Researcher: The target is a helix-turn-helix DNA binding domain protein from Bclasvirinae.

Target sequence: MTITAADEPQVRSAPVQPTERCYGLGELIYAHRTYMGISQRAMAARLEFDRRDYQRIENGRNMCPVGFLTKVTELVDLFDATADALVDQARKAGGVTILIDTDPRWEWERNVAGRAAMFALTAEDQPRITLTSKQNPVDIRSPR

Starting minibinder: SEISDEVIEEKIEELVEMIEKQIPINALKEILKKMSKSELEKMLKMIEEKLKNPKSPSEQMALIVLKALVKKVLQ

Structure prediction before any mutation:
Amino acid sequence: MTITAADEPQVRSAPVQPTERCYGLGELIYAHRTYMGISQRAMAARLEFDRRDYQRIENGRNMCPVGFLTKVTELVDLFDATADALVDQARKAGGVTILIDTDPRWEWERNVAGRAAMFALTAEDQPRITLTSKQNPVDIRSPR
Amino acid sequence: SEISDEVIEEKIEELVEMIEKQIPINALKEILKKMSKSELEKMLKMIEEKLKNPKSPSEQMALIVLKALVKKVLQ
Repeated sequence: MTITAADEPQVRSAPVQPTERCYGLGELIYAHRTYMGISQRAMAARLEFDRRDYQRIENGRNMCPVGFLTKVTELVDLFDATADALVDQARKAGGVTILIDTDPRWEWERNVAGRAAMFALTAEDQPRITLTSKQNPVDIRSPR
Repeated sequence: SEISDEVIEEKIEELVEMIEKQIPINALKEILKKMSKSELEKMLKMIEEKLKNPKSPSEQMALIVLKALVKKVLQ
């Protein structure tokens, strides 16, 4: 949605993406991470950032670098796009089988799958999603 | 009669690696827009075949996103 400023009698919305280093973004960054449900370790690894420096940015002790919130937002965008694509696949193909691996390096992927599975459980058409794991095979909603 | 499967296969592998390295979605769309419709249609069929037996959670996620992006560019 595009908002025009041609008729601007009121306070302008604050920009989401700052153009310089700043404090005050820790809670927003925390919200993005917890939305995806991943650990600080997984988040830092995904951002190719030192874990302790990430933790200090998130808890407000360090300034957020320029471009950092953009990378966080891009990761959430990919998270959402991937989960949506999995649900769409399930609808179009009559089901989808998603690989689950509990190795910590796949934490982001596991949470994408969880997001897709939870949507499928609550959707009115309940598209079929099957989770496959080397440790604990699970067929959400569908019998064999 | 058709564009080389090997060329399209190599392109798929390149794009999957880019997604796994978290290259922004908009950059991926710009790459796909430079491809012809016939290349994209062949790519889509090959992605669907690869999705029958993905090698890892990361590859499956990358292939499903790539499929969605190819479809969007084809619209």

All structures and binding effects here are computed, and would need experiments to confirm them.

Trial 1 is P54W+M61L. The binder's loop residue Pro54 grazes the target's Leu99, while Met61, in helix 4, nestles among target Thr82, Leu86, Glu109, Val112 and Ala113. True or false: these mutations boost predicted affinity.

Modeller: False; it falls sharply, and no reliable binding pose emerges. Branched leucine may fit worse than flexible methionine, though the new tryptophan could also be responsible.

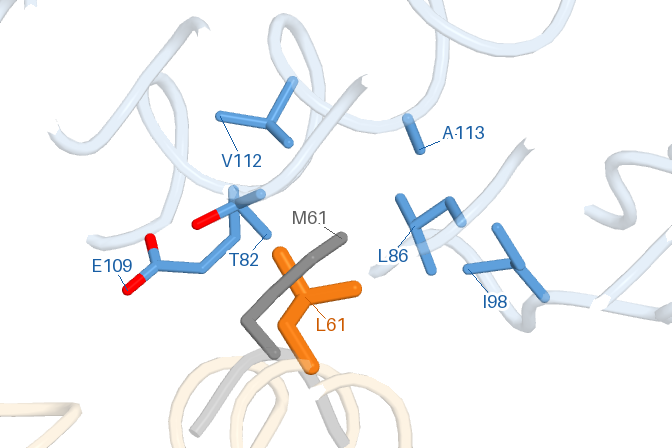
M61L beside target Thr82, Leu86, Glu109 and Val112, with the old side chain gray, the new one orange and target residues blue. These views use one predicted model apiece and draw its polar contacts as dashes; the text counts only contacts that most of the models share.

Researcher: Trial 2 is I19F+I25S+P54K. Binder Ile19 brushes target Leu78, Ile25 lightly touches target Asp77, Leu78 and Ala81, and Pro54 skims target Leu99. Would these be worth keeping?

Modeller: No, predicted binding declines steeply, again without a trustworthy pose. Such light contacts explain little, but the isoleucines might support the binder's own fold.

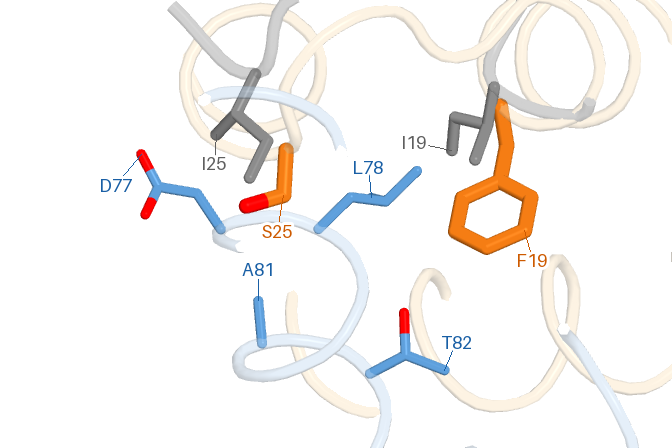
I25S and I19F near target Asp77, Leu78 and Ala81.

Researcher: Trial 3 is Q22D+M61F+I64W. Binder Gln22, in a loop, hydrogen-bonds to target Arg46 and touches Leu75. Met61 fills its niche by target Val112, and Ile64 rests against target Ala85, Leu86 and Gln89. Is this variant worse than the starting design?

Modeller: Yes, far worse in the prediction, with no dependable placement. Two big aromatic groups may overcrowd this face of helix 4.

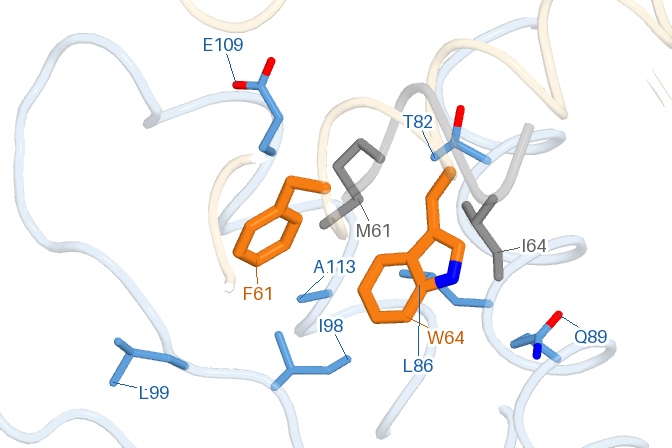
M61F and I64W near target Thr82, Leu86, Gln89 and Glu109.

Researcher: Trial 4 is P24L+L28Q+S58Q. The binder's loop residue Pro24 touches target Glu74, Leu28 has no regular target contact, and Ser58, in helix 4, meets target Trp106. True or false: predicted affinity rises.

Modeller: True, by a lot, and this becomes the working design. The pose shifts. Gln58 keeps the Trp106 contact and hydrogen-bonds to target Asp101, Leu24 meets target Glu48, and Gln28 stays out of contact. Binder Gln22 trades its Arg46 hydrogen bonds for one to the target's Arg105 backbone. Glutamine's longer reach at 58 plausibly helps, though no mutation is isolated.

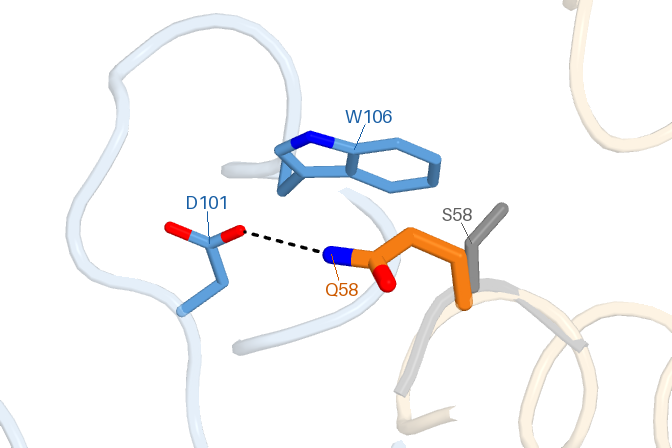
S58Q with target Asp101 and Trp106, the old binder laid onto the new pose.

Researcher: Trial 5 is L24P+E39D+E48D. Binder Leu24 touches the target's Glu48. In helix 3, Glu39 has no lasting target contact, and the binder's own Glu48 forms a salt bridge with target Lys92, near the like-charged Asp88. Are these worth adopting?

Modeller: No, computed binding drops greatly. The pose shifts, Pro24 returns to target Glu74, and neither aspartate holds a target contact. Losing the salt bridge and binder Gln22's bond to target Arg105 may be the cost.

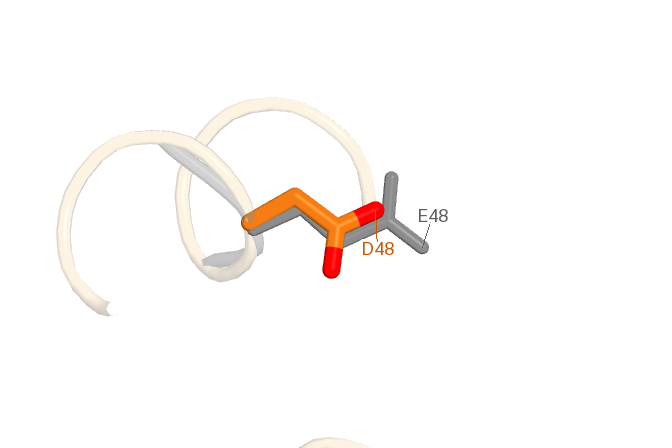
E48D, with the old binder laid onto the new pose and no target residue close enough to draw.

Researcher: Trial 6 is I25S+Q60N+K67E+K72E. Binder Ile25 touches target Leu78. Along helix 4, Gln60 hydrogen-bonds to the target's Thr97 backbone, Lys67 engages target Asp88 and Gln89 near the like-charged Lys92, and Lys72 touches target Ala81. Is this worse than the working design?

Modeller: Yes, much worse as modelled, and in a different pose. Ser25 and Glu72 lose contact, Asn60 bonds to the target's Leu99 backbone instead, and Glu67 keeps only the Gln89 bond. Two new acids probably suit a target helix bearing Asp77 and Asp88 poorly.

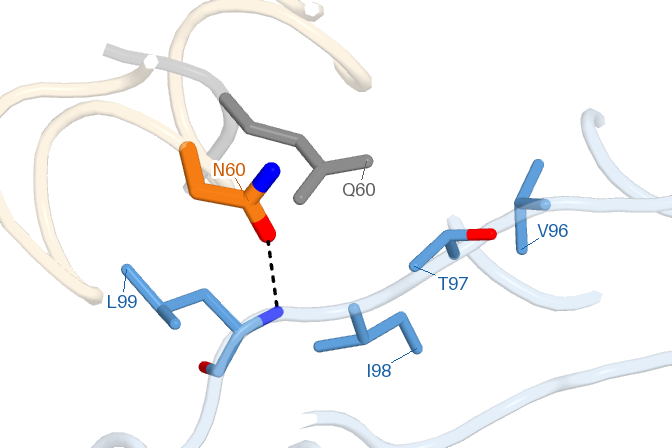
Q60N beside target Thr97, Ile98 and Leu99.

Researcher: Trial 7 is P57A+K67I. Binder Pro57, early in helix 4, touches target Leu99. Lys67 lies against target Ala85, pairs with Asp88 and bonds to Gln89, with Lys92 close by. True or false: expected affinity goes up.

Modeller: True, and this is the new working design. Ala57 keeps the Leu99 contact, Ile67 sits against Ala85 and Gln89, and binder Gln60 adds a bond to the Leu99 backbone. Nonpolar contact and less repulsion from Lys92 may outweigh the lost salt bridge, although Ala57 could contribute too.

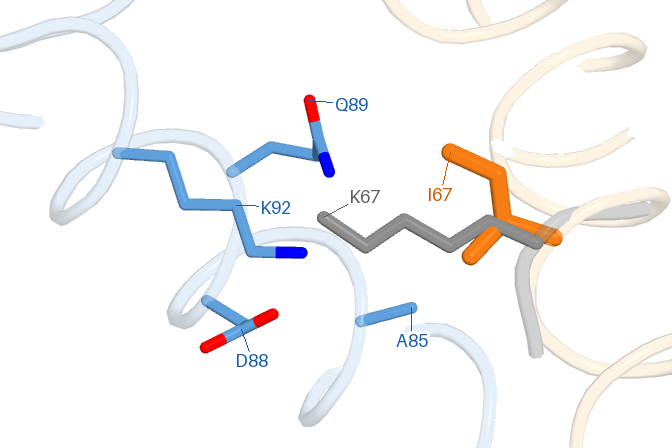
K67I among target Ala85, Asp88, Gln89 and Lys92.

Researcher: Trial 8 is Q22W+Q60F+I64Y. Binder Gln22 touches target Arg46 and bonds to the Arg105 backbone. Gln60 bonds to the backbone of target Thr97 and Leu99, and Ile64 meets target Ala85 and Leu86. Would you keep these?

Modeller: No, predicted binding collapses, and no credible pose remains. Phenylalanine cannot make glutamine's side-chain hydrogen bonds, and three aromatic groups may be too bulky.

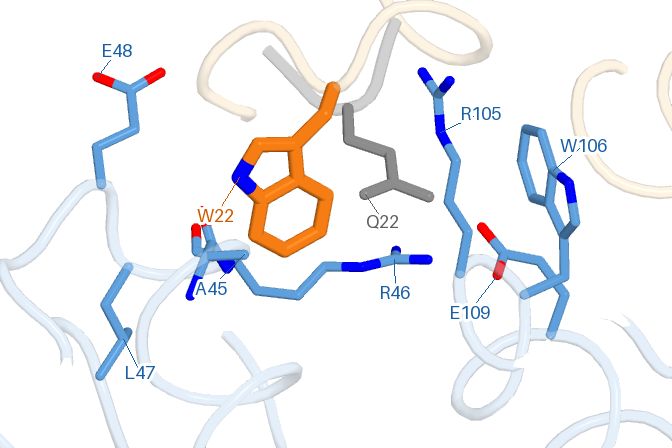
Q22W near target Arg46, Arg105 and Trp106, the variant laid onto the earlier design's pose.

Researcher: Trial 9 is E20F+Q60S. Binder Glu20, in helix 1, grazes target Arg105 and Trp106, while Gln60 holds the target strand at Thr97 and Leu99. Does this variant bind worse?

Modeller: Yes, far worse by prediction. Phe20 gains a hydrogen bond to Arg105 through its backbone, but Ser60 loses hold of the strand. Serine is probably too short to reach it.

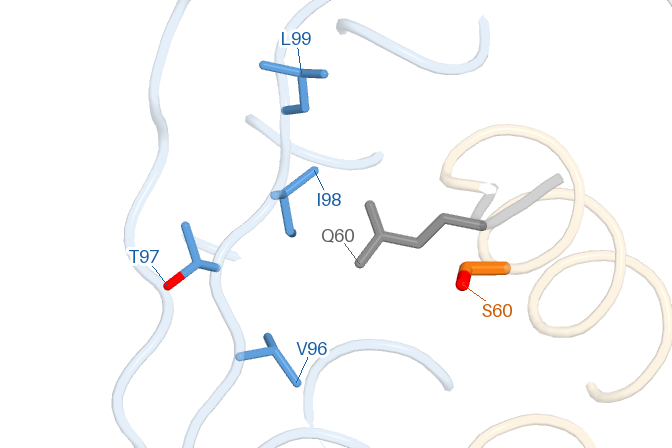
Q60S beside target Thr97, Ile98 and Leu99.

Researcher: Trial 10 is Q22Y+I67M+K72Q. Binder Gln22 contacts target Arg46 and Arg105, Ile67 lies against target Ala85 and Gln89, and Lys72 skims target Asp77 and Ala81. True or false: computed affinity improves.

Modeller: False; it goes down heavily. Tyr22 adds contact with target Trp106 and Gln72 settles against Ala81, but Met67 hardly reaches its partners, and binder Glu48 loses target Gln89. Loosening around Gln89 may outweigh the gains.

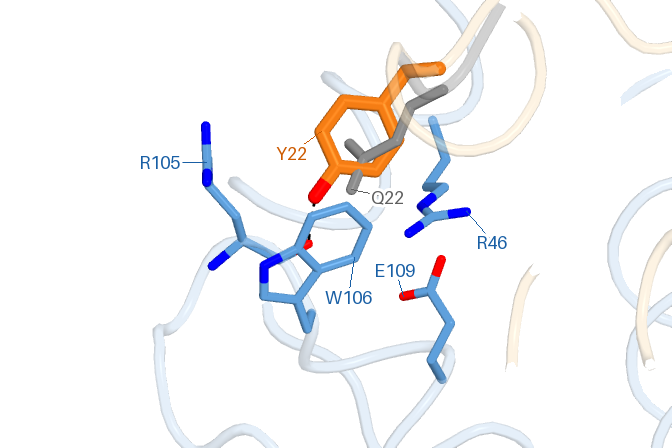
Q22Y among target Arg46, Arg105, Trp106 and Glu109.

Researcher: Trial 11 is E20D+E48Q+K71N. Binder Glu20 brushes target Arg105 and Trp106. Binder Glu48 bonds to target Gln89 and pairs with Lys92, while Lys71, in helix 4, pairs with target Asp88 near Lys92. Is this set worth keeping?

Modeller: No, modelled binding declines. Asp20's backbone bonds to Arg105 and Gln48 retains the Gln89 bond, but Asn71 loses contact. Removing both salt bridges is a likely cause.

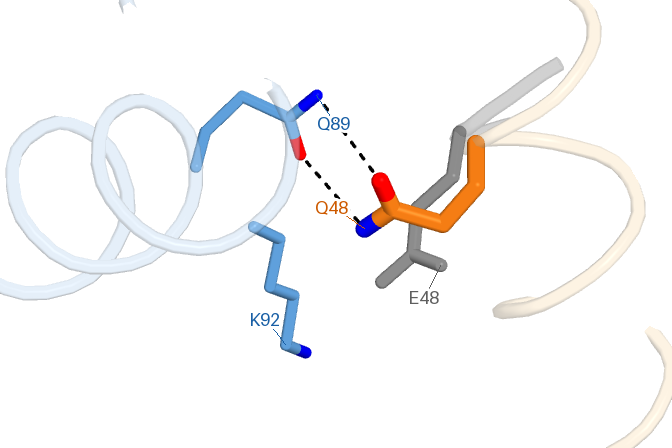
E48Q with target Gln89 and Lys92.

Researcher: Trial 12 is Q22H+I23T+L24P+E48D. In the binder's loop, Gln22 contacts target Arg46 and Arg105, Ile23 grazes target Glu48, and Leu24 meets target Leu47 and Glu48. The binder's Glu48 engages target Gln89 and Lys92. Is this worse than the working design?

Modeller: No, it's predicted to be better, and it becomes the working design. His22 hydrogen-bonds to target Arg46 and Glu109 and lies against Trp106. Thr23 has no regular contact, Pro24 stays by target Glu48, and Asp48 keeps both partners. Histidine's ability to donate and accept hydrogen bonds may help. L24P and E48D were also part of trial 5's loss, so their effects may depend on the accompanying residues.

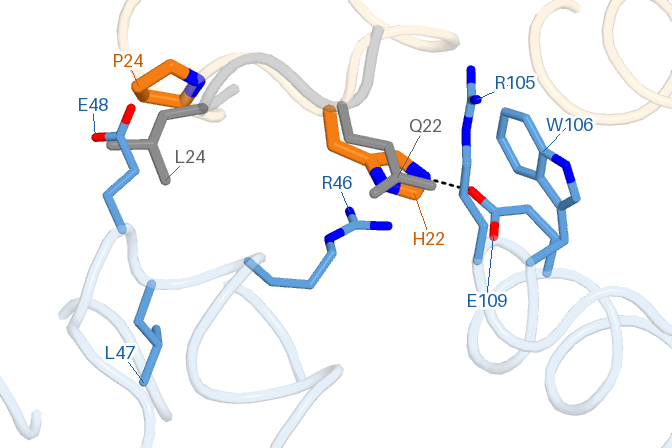
Q22H and L24P near target Arg46, Glu48, Trp106 and Glu109.

Researcher: Trial 13 is H22Y+D48E+Q60N+K72E. Binder His22 bridges target Arg46 and Glu109, Asp48 holds target Gln89 and Lys92, Gln60 bonds to the target strand, and Lys72 touches target Asp77. True or false: predicted affinity increases.

Modeller: False; it drops a long way. Tyr22 exchanges the bridge for a bond to the target's Arg105 backbone, Glu48 keeps only Lys92, Asn60 merely brushes the strand, and Glu72 loses contact. The missing hydrogen bonds probably add up.

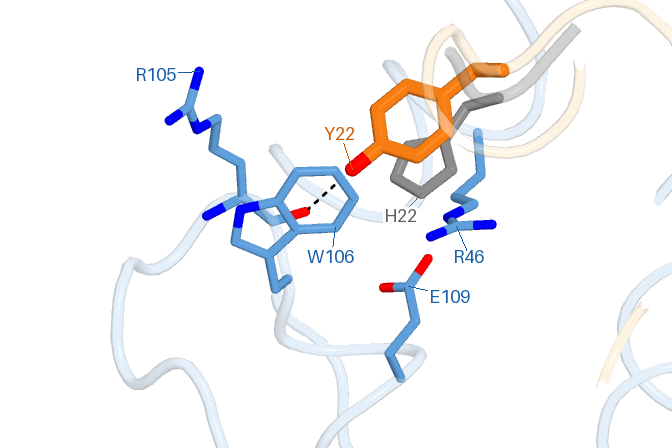
H22Y near target Arg46, Arg105 and Glu109.

Researcher: Trial 14 is H22Q+Q60M+V65N. Binder His22 links target Arg46 and Glu109, Gln60 bonds to target Thr97 and Leu99, and Val65, in helix 4, sits against target Leu78, Thr82 and Trp108. Would adopting these help?

Modeller: No, expected binding weakens greatly. Gln22 bonds only to the target's Arg105 backbone, Met60 just grazes target Ile98, and Asn65 bonds to Trp108 but leaves Leu78. Methionine has the length for position 60 but lacks the amide, which suggests that reach alone is insufficient.

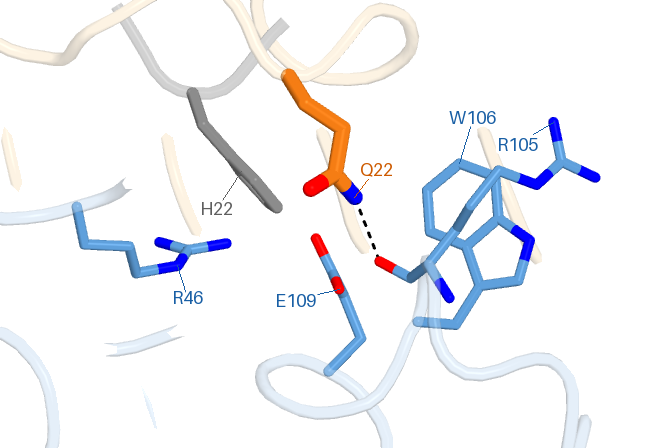
H22Q near target Arg46, Arg105 and Glu109.

Researcher: Trial 15 is I25W+M61W. Binder Ile25, in helix 2, contacts target Glu74, Leu75 and Leu78, and Met61 contacts target Glu109 and Val112. Is this variant a weaker binder?

Modeller: Yes, much weaker in the prediction. Trp25 reaches target Trp108, and Trp61 adds target Ile98 and Ala113. However, binder His22, Asp48 and Gln58 each lose a hydrogen bond, so the added bulk may disturb the fit elsewhere.

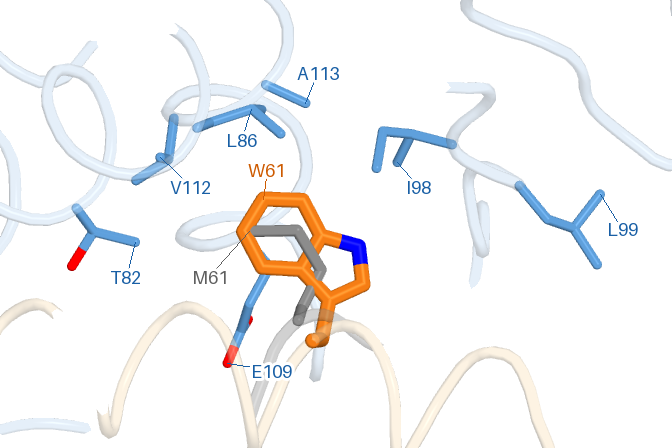
M61W among target Ile98, Glu109, Val112 and Ala113.

Researcher: Trial 16 is L51V+A57M+L69F. Binder Leu51, in helix 3, touches target Gln89, while Ala57 and Leu69 touch target Leu99 and Leu78 respectively. True or false: modelled affinity rises.

Modeller: False; it falls substantially. All three keep their partners, and Met57 adds target Glu109. Yet binder Asp48 loses its bond to Gln89, and Gln60 its bond to Leu99. Larger side chains may nudge helix 4 out of position.

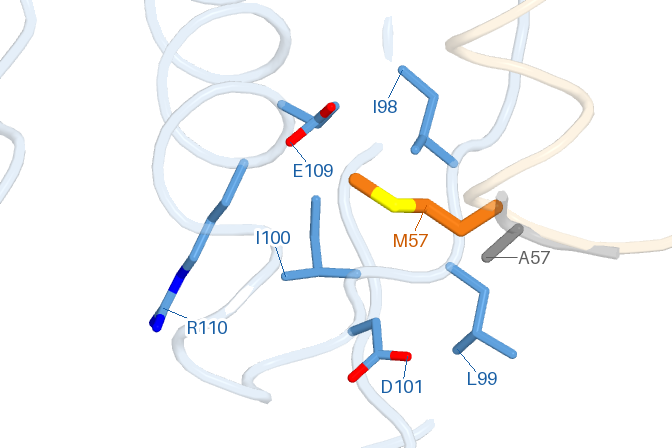
A57M near target Leu99, Asp101 and Glu109.

Researcher: Trial 17 is P24H+Q58R+L69M+K72F. Binder Pro24 touches target Glu48, Gln58 engages target Asp101 and Trp106, Leu69 meets target Leu78, and Lys72 meets target Asp77. Are these worth carrying forward?

Modeller: No, predicted binding declines. Arg58 forms a salt bridge with Asp101, His24's backbone bonds to target Glu48, and Phe72 spreads onto target Leu78 and Ala81. Meanwhile Met69 nearly leaves Leu78, and binder Ile25 loses target Leu75 and Leu78. That lost nonpolar contact may outweigh the gains.

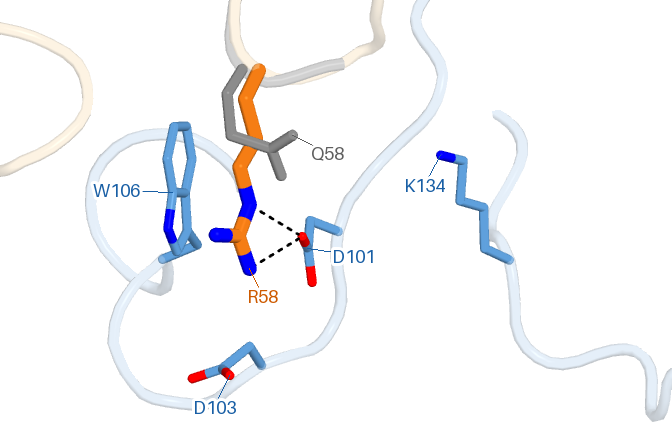
Q58R with target Asp101 and Trp106.

Researcher: Trial 18 is H22W+M61N+I64Q. Binder His22 bonds to target Arg46 and Glu109, Met61 meets target Glu109 and Val112, and Ile64 covers target Thr82, Ala85 and Leu86. Does this bind worse than the working design?

Modeller: Yes, far worse as computed. Trp22 makes broad contact but neither hydrogen bond, Asn61 retains only Glu109, and Gln64 only Leu86. Polar amides probably suit this largely nonpolar patch poorly.

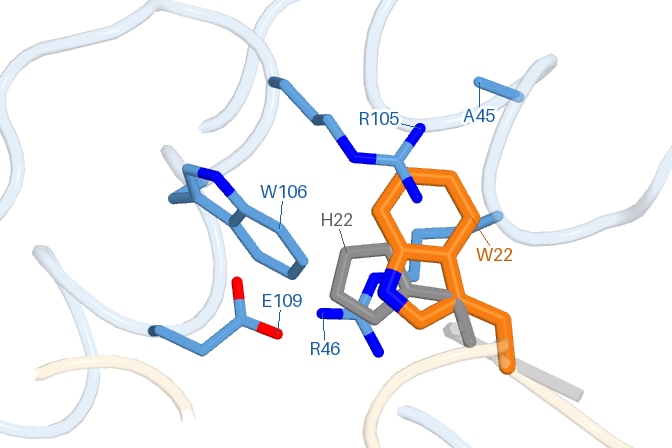
H22W near target Ala45, Arg46, Arg105 and Trp106.

Researcher: Trial 19 is E20R+L51H+Q60N+I64M. Binder Glu20 grazes target Trp106, Leu51 touches target Gln89, Gln60 bonds to the target strand, and Ile64 covers target Thr82, Ala85 and Leu86. True or false: predicted affinity improves.

Modeller: False; it drops markedly. Arg20 rests on Trp106 and His51 keeps Gln89, but Met64 loses Thr82, and Asn60 only skims target Ile98. Asparagine, one carbon shorter than glutamine, seems unable to hold both strand bonds.

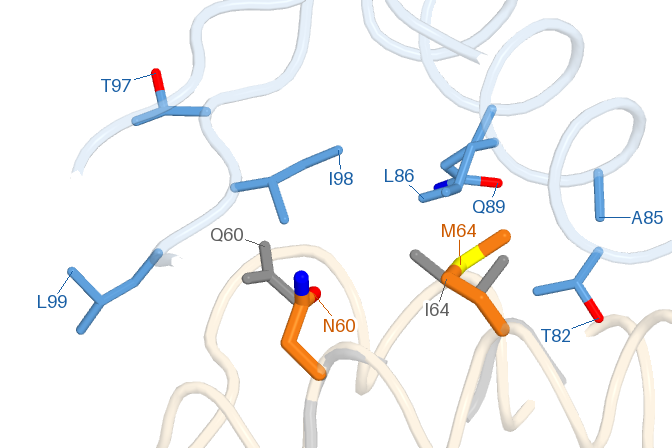
I64M and Q60N near target Thr82, Leu86, Thr97 and Leu99.

Researcher: Which design is best overall, and what does this target want?

Modeller: The design from trial 12 is best, with a confidently modelled interface and far better predicted binding than the start. It carries Q22H+I23T+L28Q+E48D+P57A+S58Q+K67I.

Final sequence: SEISDEVIEEKIEELVEMIEKHTPINAQKEILKKMSKSELEKMLKMIDEKLKNPKSAQEQMALIVLIALVKKVLQ

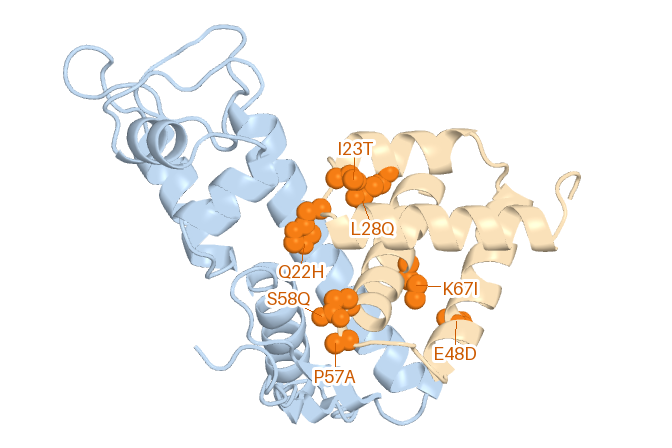
The final complex, with the target pale blue, the binder pale orange and side chains that differ from the start as orange spheres.

Mutations always came in groups, so preferences at single positions are inferences. The predictions favor an interface carried by the binder's helix 4, with moderately sized nonpolar side chains at Met61, Ile64, Val65, Ile67 and Leu69. Together with binder Ile25, these cover the target helix from Glu74 to Gln89 and reach Trp108 and Val112. Small Ala57 sits against target Leu99.

Around that core, they favor polar groups with the right reach. Binder Gln60 bonds to the backbone of target Thr97 and Leu99, and every variant replacing it fares far worse in the predictions. Binder Gln58 reaches target Asp101, and His22 links target Arg46 and Glu109. An acid at binder position 48 complements target Lys92, as Lys71 does target Asp88.

They disfavor aromatic bulk or polar amides at binder positions 61 and 64, loss of the amide or its reach at 60, and removal of the salt bridges at 48 and 71. Extra contact from a larger side chain is not expected to pay when it costs the surrounding hydrogen bonds.